The target was a bacterial zinc finger DksA/TraR C4-type domain-containing protein.

Target sequence: MDKKTLSRFKKNLLKEREQIVGEVKQTYVSSQEMGQDGTQDIGDEAANIYNKQILLSLNESERMRLHEVDEALDRIGSGAYGICEECGEPISLKRLEVRPVAKYCVACLSKMEKGKL

Starting minibinder sequence: SEEKLKELLRQVNEIAASDDYRSTKDLQTFYEIVYDLKQLIPDLDLEFLQRLAAGYEQALVRRAPKEVIKMFKKQLIDALQRAIRKEIKEVQN

Predicted starting complex, target first:
């Protein structure tokens, strides 16, 4: 997969990630601005608590979507994006355009569905 | 074009007429249809179709109960038919 196409998928995945978590981040920041519990935790500890609260605020479906998006971004970063994790064959571009988080080709999905993997 | 939309609708109708509720071939066809509709329908609710296609894929891979697999397949078929039929009417006007 060429660099332009990969960058486009990365940009779109980052946009989807922001859509999933953006509203929750806005609500959390607004709650802190209301001055509840003047906390002294700045730096890394505060960031960790903030991230946990975002994750806990997502419903199960949103958590699954976020996890899939983050795994796809990891595959882009490692150079594995668009390659079937089971058989190593390319995943079709048309499928990636509709399901950018896909990690298996359709042939391997068929085997998994039939219990042969 | 109207001819391409009618061809895509024919493909969806053929899948709808099938009794095979578990088909990765149909899953691949669904992804290809959604890709083509993305190019043809300016106001396509792409996120909704993507979620239904992903739901069908997940149900197949996880071997969900028959009724769950059928539900996702049916919902995706219905959504595709509605979107295509609506656009054909708009193009004919």
């Amino acid at each position: 997969m060429d660099k332009k196409t990969l960058s486009r998928f990365k940009k779109n995945l980052l946009k989807e990630r922001e859509q999933i978590v953006g509203e929750v981040k806005q609500t959390y920041v607004s709650s802190q601005e209301m001055g509840q519990d003047g906390t002294q935790d700045i730096g890394d500890e505060a960031a960790n608590i903030y991230n946990k609260q975002i994750l806990l605020s997502l419903n199960e479906s949103e958590r699954m979507r976020l996890h899939e998006v983050d795994e796809a971004l990891d595959r882009i970063g490692s150079g594995a994006y668009g390659i079937c994790e089971e058989c190593g064959e390319p995943i079709s571009l048309k499928r990636l355009e509709v399901r950018p988080v896909a990690k298996y080709c359709v042939a391997c999905l068929s085997k998994m569905e039939k219990g042969k993997l | 074009s109207e001819e391409k939309l009618k061809e895509l609708l024919r493909q969806v109708n053929e899948i709808a007429a099938s009794d095979d509720y578990r088909s990765t071939k149909d899953l691949q066809t669904f992804y290809e249809i959604v890709y083509d509709l993305k190019q043809l329908i300016p106001d396509l609710d792409l996120e909704f179709l993507q979620r239904l296609a992903a739901g069908y894929e997940q149900a197949l891979v996880r071997r969900a109960p028959k009724e769950v697999i059928k539900m996702f397949k049916k919902q995706l078929i219905d959504a595709l038919q509605r979107a295509i039929r609506k656009e054909i009417k708009e193009v004919q006007n």

Every structure and every judgment about binding here came from computation, not from experiment.

## Variant 1: E90K

E90K reversed a charge on the binder's helix 4, where the glutamate had no lasting contact with the target. The variant was predicted to bind about as tightly as the starting design, which remained the template, the best design so far. The lysine found no partner either, and the loss of packing between binder V61 and target L109 had no apparent cost.

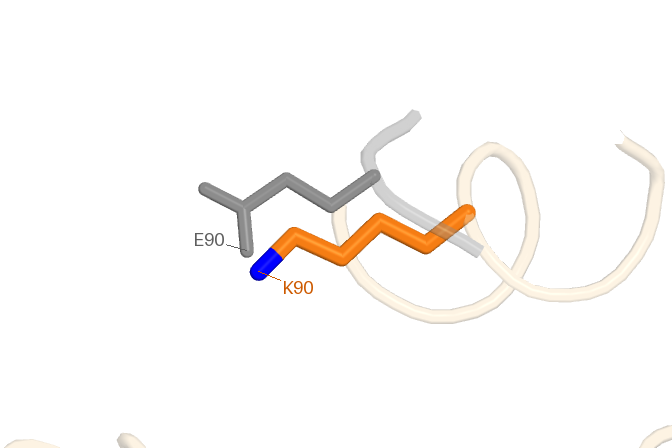
The E90K site, with no target residue near enough to draw; close-ups show the old side chain in gray, the new one in orange and target residues in blue. Dashes in these pictures mark polar contacts in a single prediction; some don't hold up in repeat predictions, and the text doesn't count them.

## Variant 2: Y35L

Binder Y35, on helix 2, lay against target K94 and E97. With leucine in its place, the design was predicted to bind much more weakly. No reliable pose emerged, so there were no new contacts to inspect. Perhaps leucine lacked the reach and flat face that let the tyrosine cover those long, charged side chains.

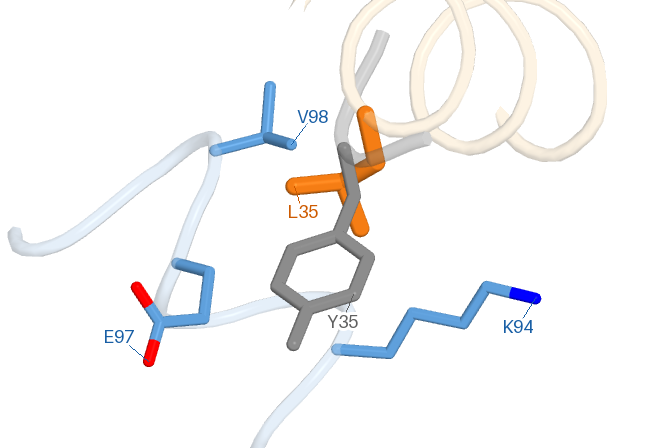
Y35L with target K94, E97 and V98.

## Variant 3: E57D

E57D shortened a glutamate on binder helix 3 that formed salt bridges with target R95 and R99 and packed against R99 and L109. Predicted binding became far weaker, and the binder could not be placed with confidence. Since aspartate kept the charge, the likely problem was reach: it is a methylene shorter.

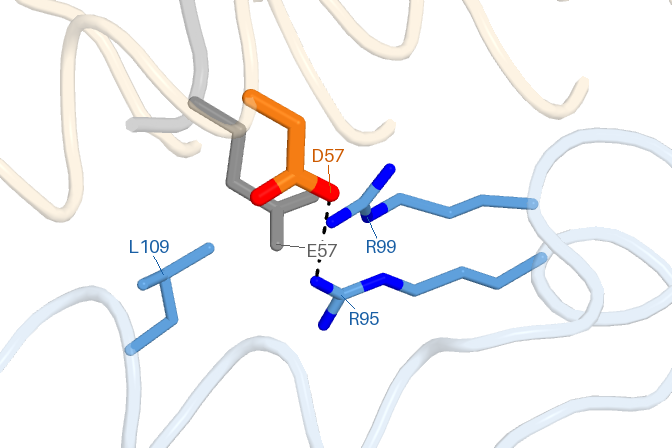
E57D with target R95, R99 and L109.

## Variant 4: A54D

On binder helix 3, A54 only grazed target R99. The A54D variant was predicted to bind more weakly, even though the aspartate packed against R99 and formed a salt bridge with it, while binder Y31 gained a hydrogen bond to target R95. These contacts did not explain the loss. Stripping water from a carboxylate, or placing it a turn from binder E57, may have cost more than the bridge returned.

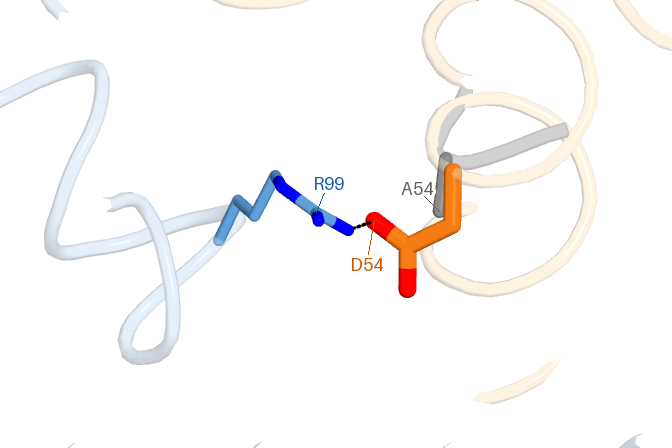
A54D beside target R99.

## Variant 5: Q28L/Y31W

Both mutations fell on binder helix 2, where Q28 rested on target V106 and Y31 on target R95, V98 and R99. Predicted binding was essentially unchanged, and the template was kept. L28 still met V106, while W31 held on to V98 and R99 but not R95. Binder Y35 picked up target V98, whereas binder D36 lost its salt bridge to target K94 and binder V61 left target L109. Gains and losses may have cancelled.

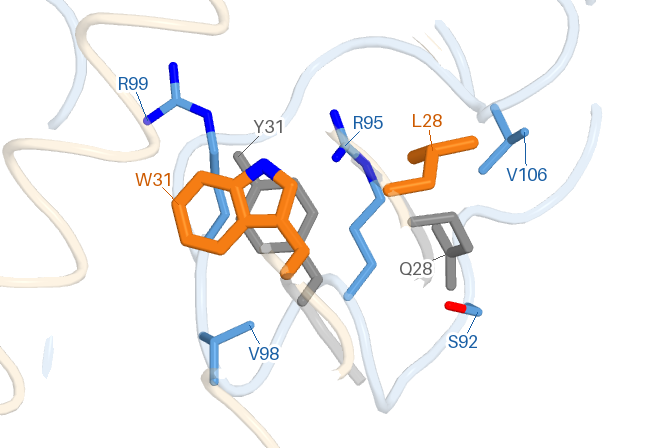
Q28L/Y31W with target S92, R95, V98, R99 and V106.

## Variant 6: E57A

E57A removed the binder carboxylate that paired with target R95 and R99, along with most of the side chain lying against L109. This variant was predicted to bind far more weakly and gave no trustworthy pose. Taken with E57D, it suggested that the site needed a side chain long enough to reach the arginines.

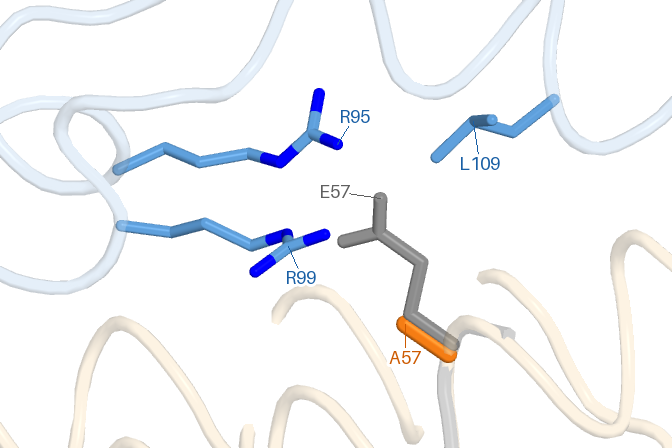
E57A laid onto the earlier design's pose, with target R95, R99 and L109.

## Variant 7: L60V

Binder L60, late in helix 3, leaned on target E113. Changing it to valine weakened predicted binding. V60 still touched E113, so the contacts offered no clear reason, though valine is shorter and its beta branching suits a helix less well.

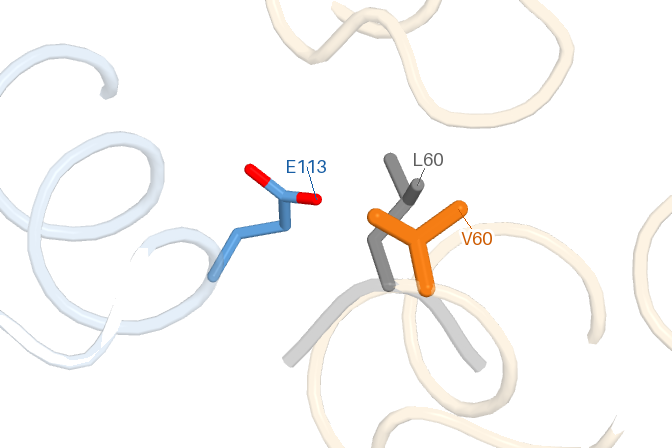
L60V beside target E113.

## Variant 8: A53L

A53L enlarged an alanine on binder helix 3 that had no consistent target contact. The variant was predicted to bind more tightly and became the template. L53 just brushed target V98, binder T24 lost its packing on target L109, and binder R51 no longer sat close to target R65. Extra hydrophobic cover or relief of that charge repulsion may have helped.

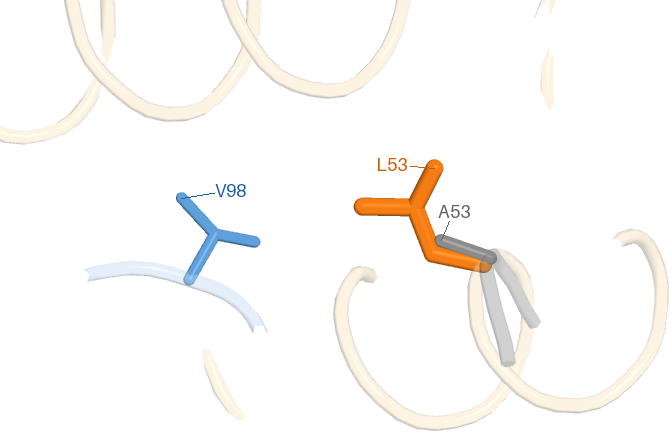
A53L beside target V98.

## Variant 9: E57Q

On the A53L template, E57Q put an amide in place of the binder acid that bridged to target R95 and R99 and packed on R99 and L109. The result was weaker predicted binding. Q57 hydrogen-bonded to R95 and still lay on L109, but the salt bridges were gone, as was the packing of binder R22 on target E113. Length apparently preserved the pose, while the full interaction needed the charge too.

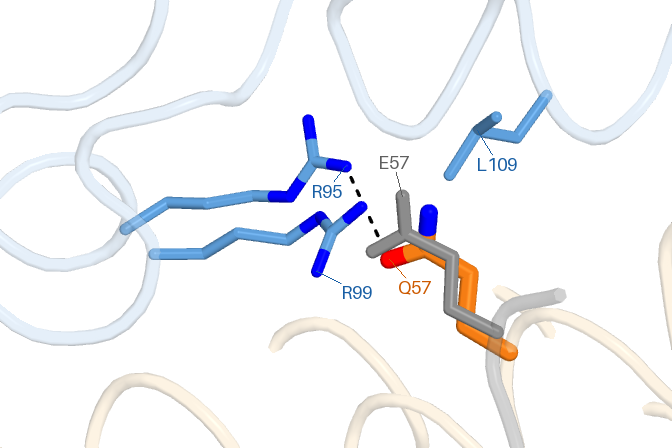
E57Q with target R95, R99 and L109.

## Variant 10: R62K

At the end of binder helix 3, R62 made glancing contact with target M64. R62K was predicted to bind about as tightly as the template and was not carried forward. The lysine had no persistent partner, suggesting that the arginine's light touch had contributed little.

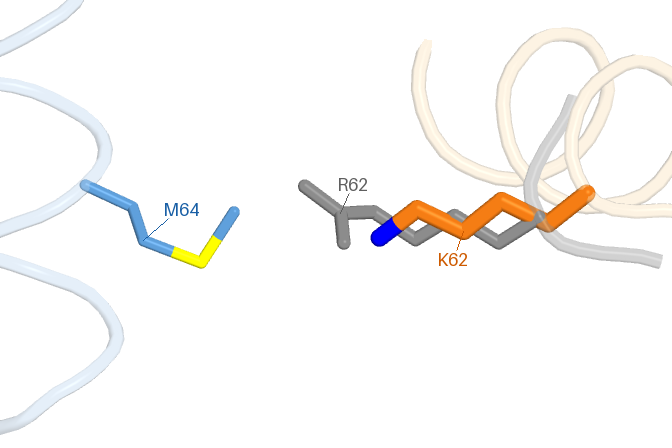
R62K near target M64.

## Variant 11: R22Q/Q58F

R22, in a binder loop, packed against target E113 and formed a salt bridge with it, while Q58 on helix 3 skimmed target M64, E68 and R99. Together, R22Q/Q58F gave a design predicted to bind more weakly. Q22 scarcely reached E113, F58 only brushed M64, and binder R51 again approached target R65. The lost salt bridge was a plausible cause, but neither mutation was tested alone.

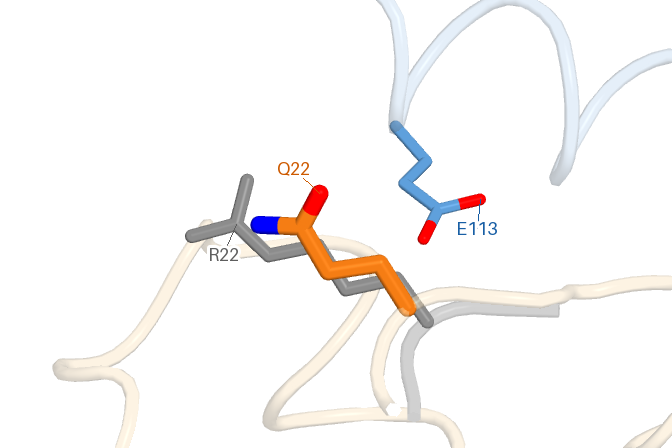
R22Q beside target E113.

## Variant 12: E32D/Y35Q

This pair altered binder helix 2, where E32 lightly touched target K94 and Y35 lay across K94 and E97. The variant was predicted to bind much more weakly, with no dependable model of the complex. The resemblance to Y35L pointed to loss of the aromatic ring, although E32D could have contributed.

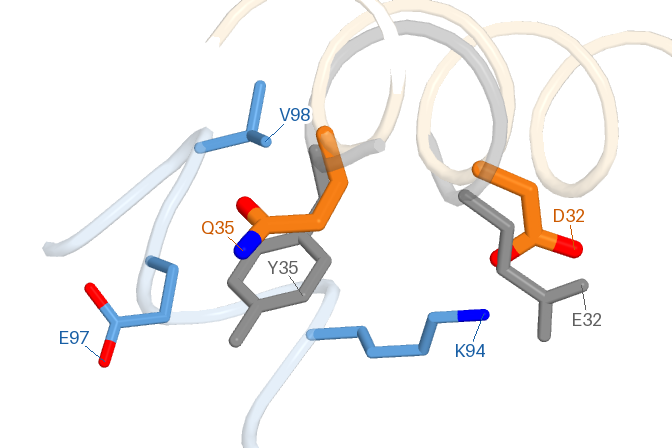
E32D/Y35Q with target K94, E97 and V98.

## Variant 13: L60R

L60R placed a positive charge on binder helix 3, where the template's leucine made only marginal contact with target E113. It was predicted to bind far more tightly, so A53L/L60R became the template. R60 packed against E113 and formed a salt bridge with it, and binder L27 gained packing on target V106. Arginine probably suited this acidic spot because it offered reach and a complementary charge, which leucine and valine lacked.

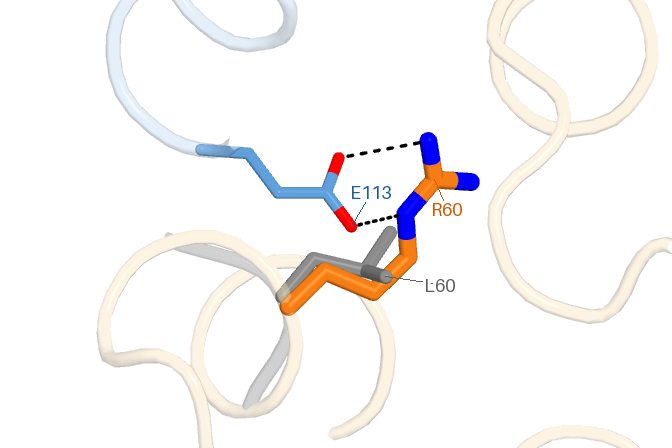
L60R beside target E113.

## Variant 14: R63E

Binder R63, in the loop after helix 3, hydrogen-bonded to the backbone of target M112 and E113. Reversing its charge with R63E weakened predicted binding sharply. The glutamate lay against target K116 instead, and binder Y31 gained a hydrogen bond to target R95. Glutamate cannot donate hydrogen bonds to backbone carbonyls, and its charge was probably unwelcome near E113 and the end of the target's helix.

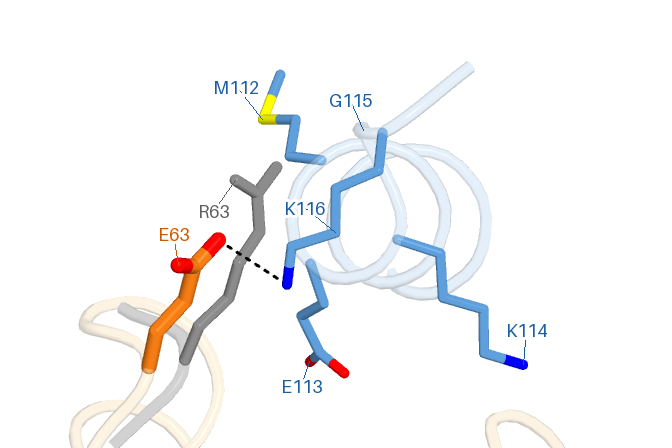
R63E with target M112, E113, K114, G115 and K116.

## Variant 15: L27V

L27V trimmed a leucine on binder helix 2 that rested on target V106. The design was predicted to bind more weakly. V27 kept that contact and binder Y31 gained a hydrogen bond to target R95, so the cause was not evident from the contacts. A looser fit or valine's lower helix propensity might account for it.

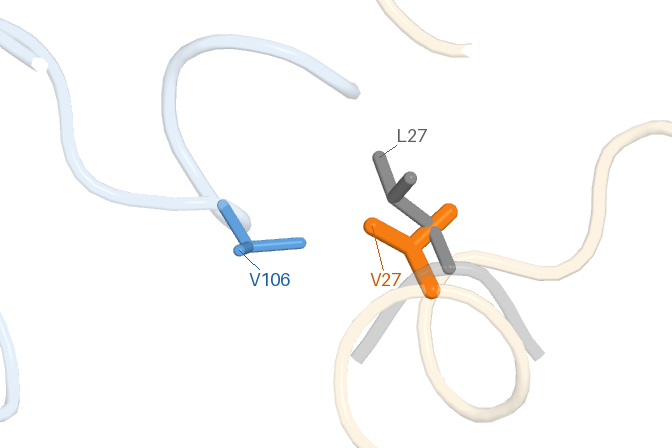
L27V beside target V106.

## Variant 16: E32Q

E32Q neutralized the glutamate on binder helix 2 that grazed target K94. Predicted binding hardly moved, and the template stood. Q32 packed against K94, while binder Y31 gained a hydrogen bond to target R95 and packing on V106. The negative charge at position 32 therefore seemed dispensable.

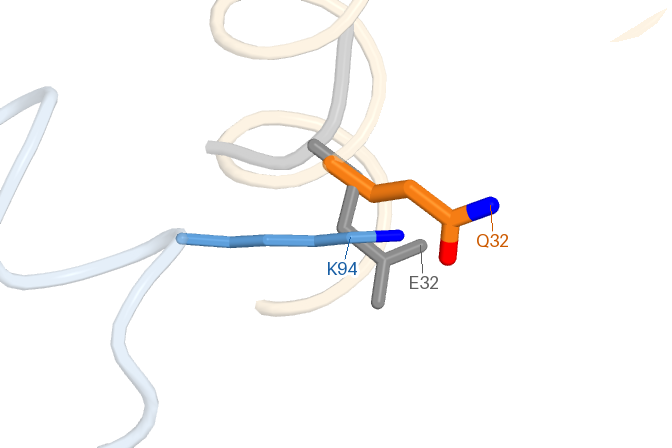
E32Q beside target K94.

## Variant 17: F30M/Q58S

Binder F30, on helix 2, had no regular target partner, whereas Q58 on helix 3 hydrogen-bonded to target E68 in this template. F30M/Q58S was predicted to bind about equally well and was set aside. Neither new residue engaged the target, and the hydrogen bond from binder Y31 to target R95 appeared again. The bond to E68 was presumably worth little, or its loss was offset.

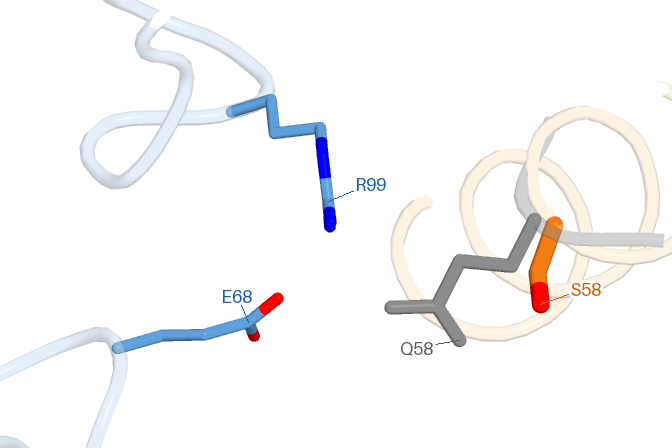
Q58S with target E68 and R99.

## Variant 18: L46F/K73R

Neither L46, on binder helix 3, nor K73, on helix 4, made sustained contact with the target. With L46F/K73R, the design was predicted to bind more tightly, and both mutations were kept. F46 reached target V98, while R73 stayed out of contact. Binder Y31 gained its hydrogen bond to target R95, and binder K38 lost a salt bridge to target E97. Added cover over V98 was a plausible reason, though the two mutations were never separated.

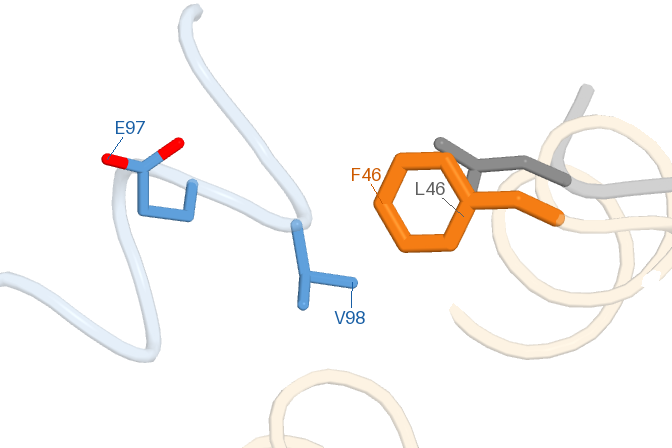
L46F with target E97 and V98.

## The final design

The best design carried L46F/A53L/L60R/K73R. It was predicted to bind far more tightly than the starting minibinder, with a confidently modelled interface.

Final sequence: SEEKLKELLRQVNEIAASDDYRSTKDLQTFYEIVYDLKQLIPDLDFEFLQRLLAGYEQARVRRAPKEVIKMFRKQLIDALQRAIRKEIKEVQN

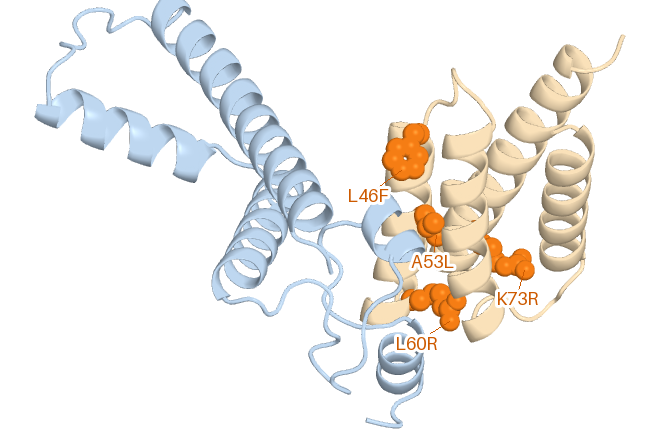
The whole final complex, with the target in pale blue, the binder in pale orange and side chains that differ from the start as orange spheres.

## What this target wants

The predictions favored a binder that presented helices 2 and 3 with charges matched to the target's. Target R95 and R99 called for glutamate at binder position 57, apparently for both its length and its charge. Around target E113, arginines were favored: binder R22 and R60 for salt bridges, and R63 for hydrogen bonds to the backbone.

For packing, the predictions favored tyrosine at binder position 35 against target K94 and E97, leucine at 27 against target V106, and an aromatic ring at 31, where tryptophan was tolerated alongside Q28L. Designs with larger hydrophobic residues near target V98, at binder positions 53 and 46, were also preferred, although F46 was tested only with R73.

The changes to avoid, by these predictions, were shortening or neutralizing binder E57, removing the ring at 35, placing valine at 27 or 60, and introducing an acid at 54 or 63, even where it could form a new salt bridge.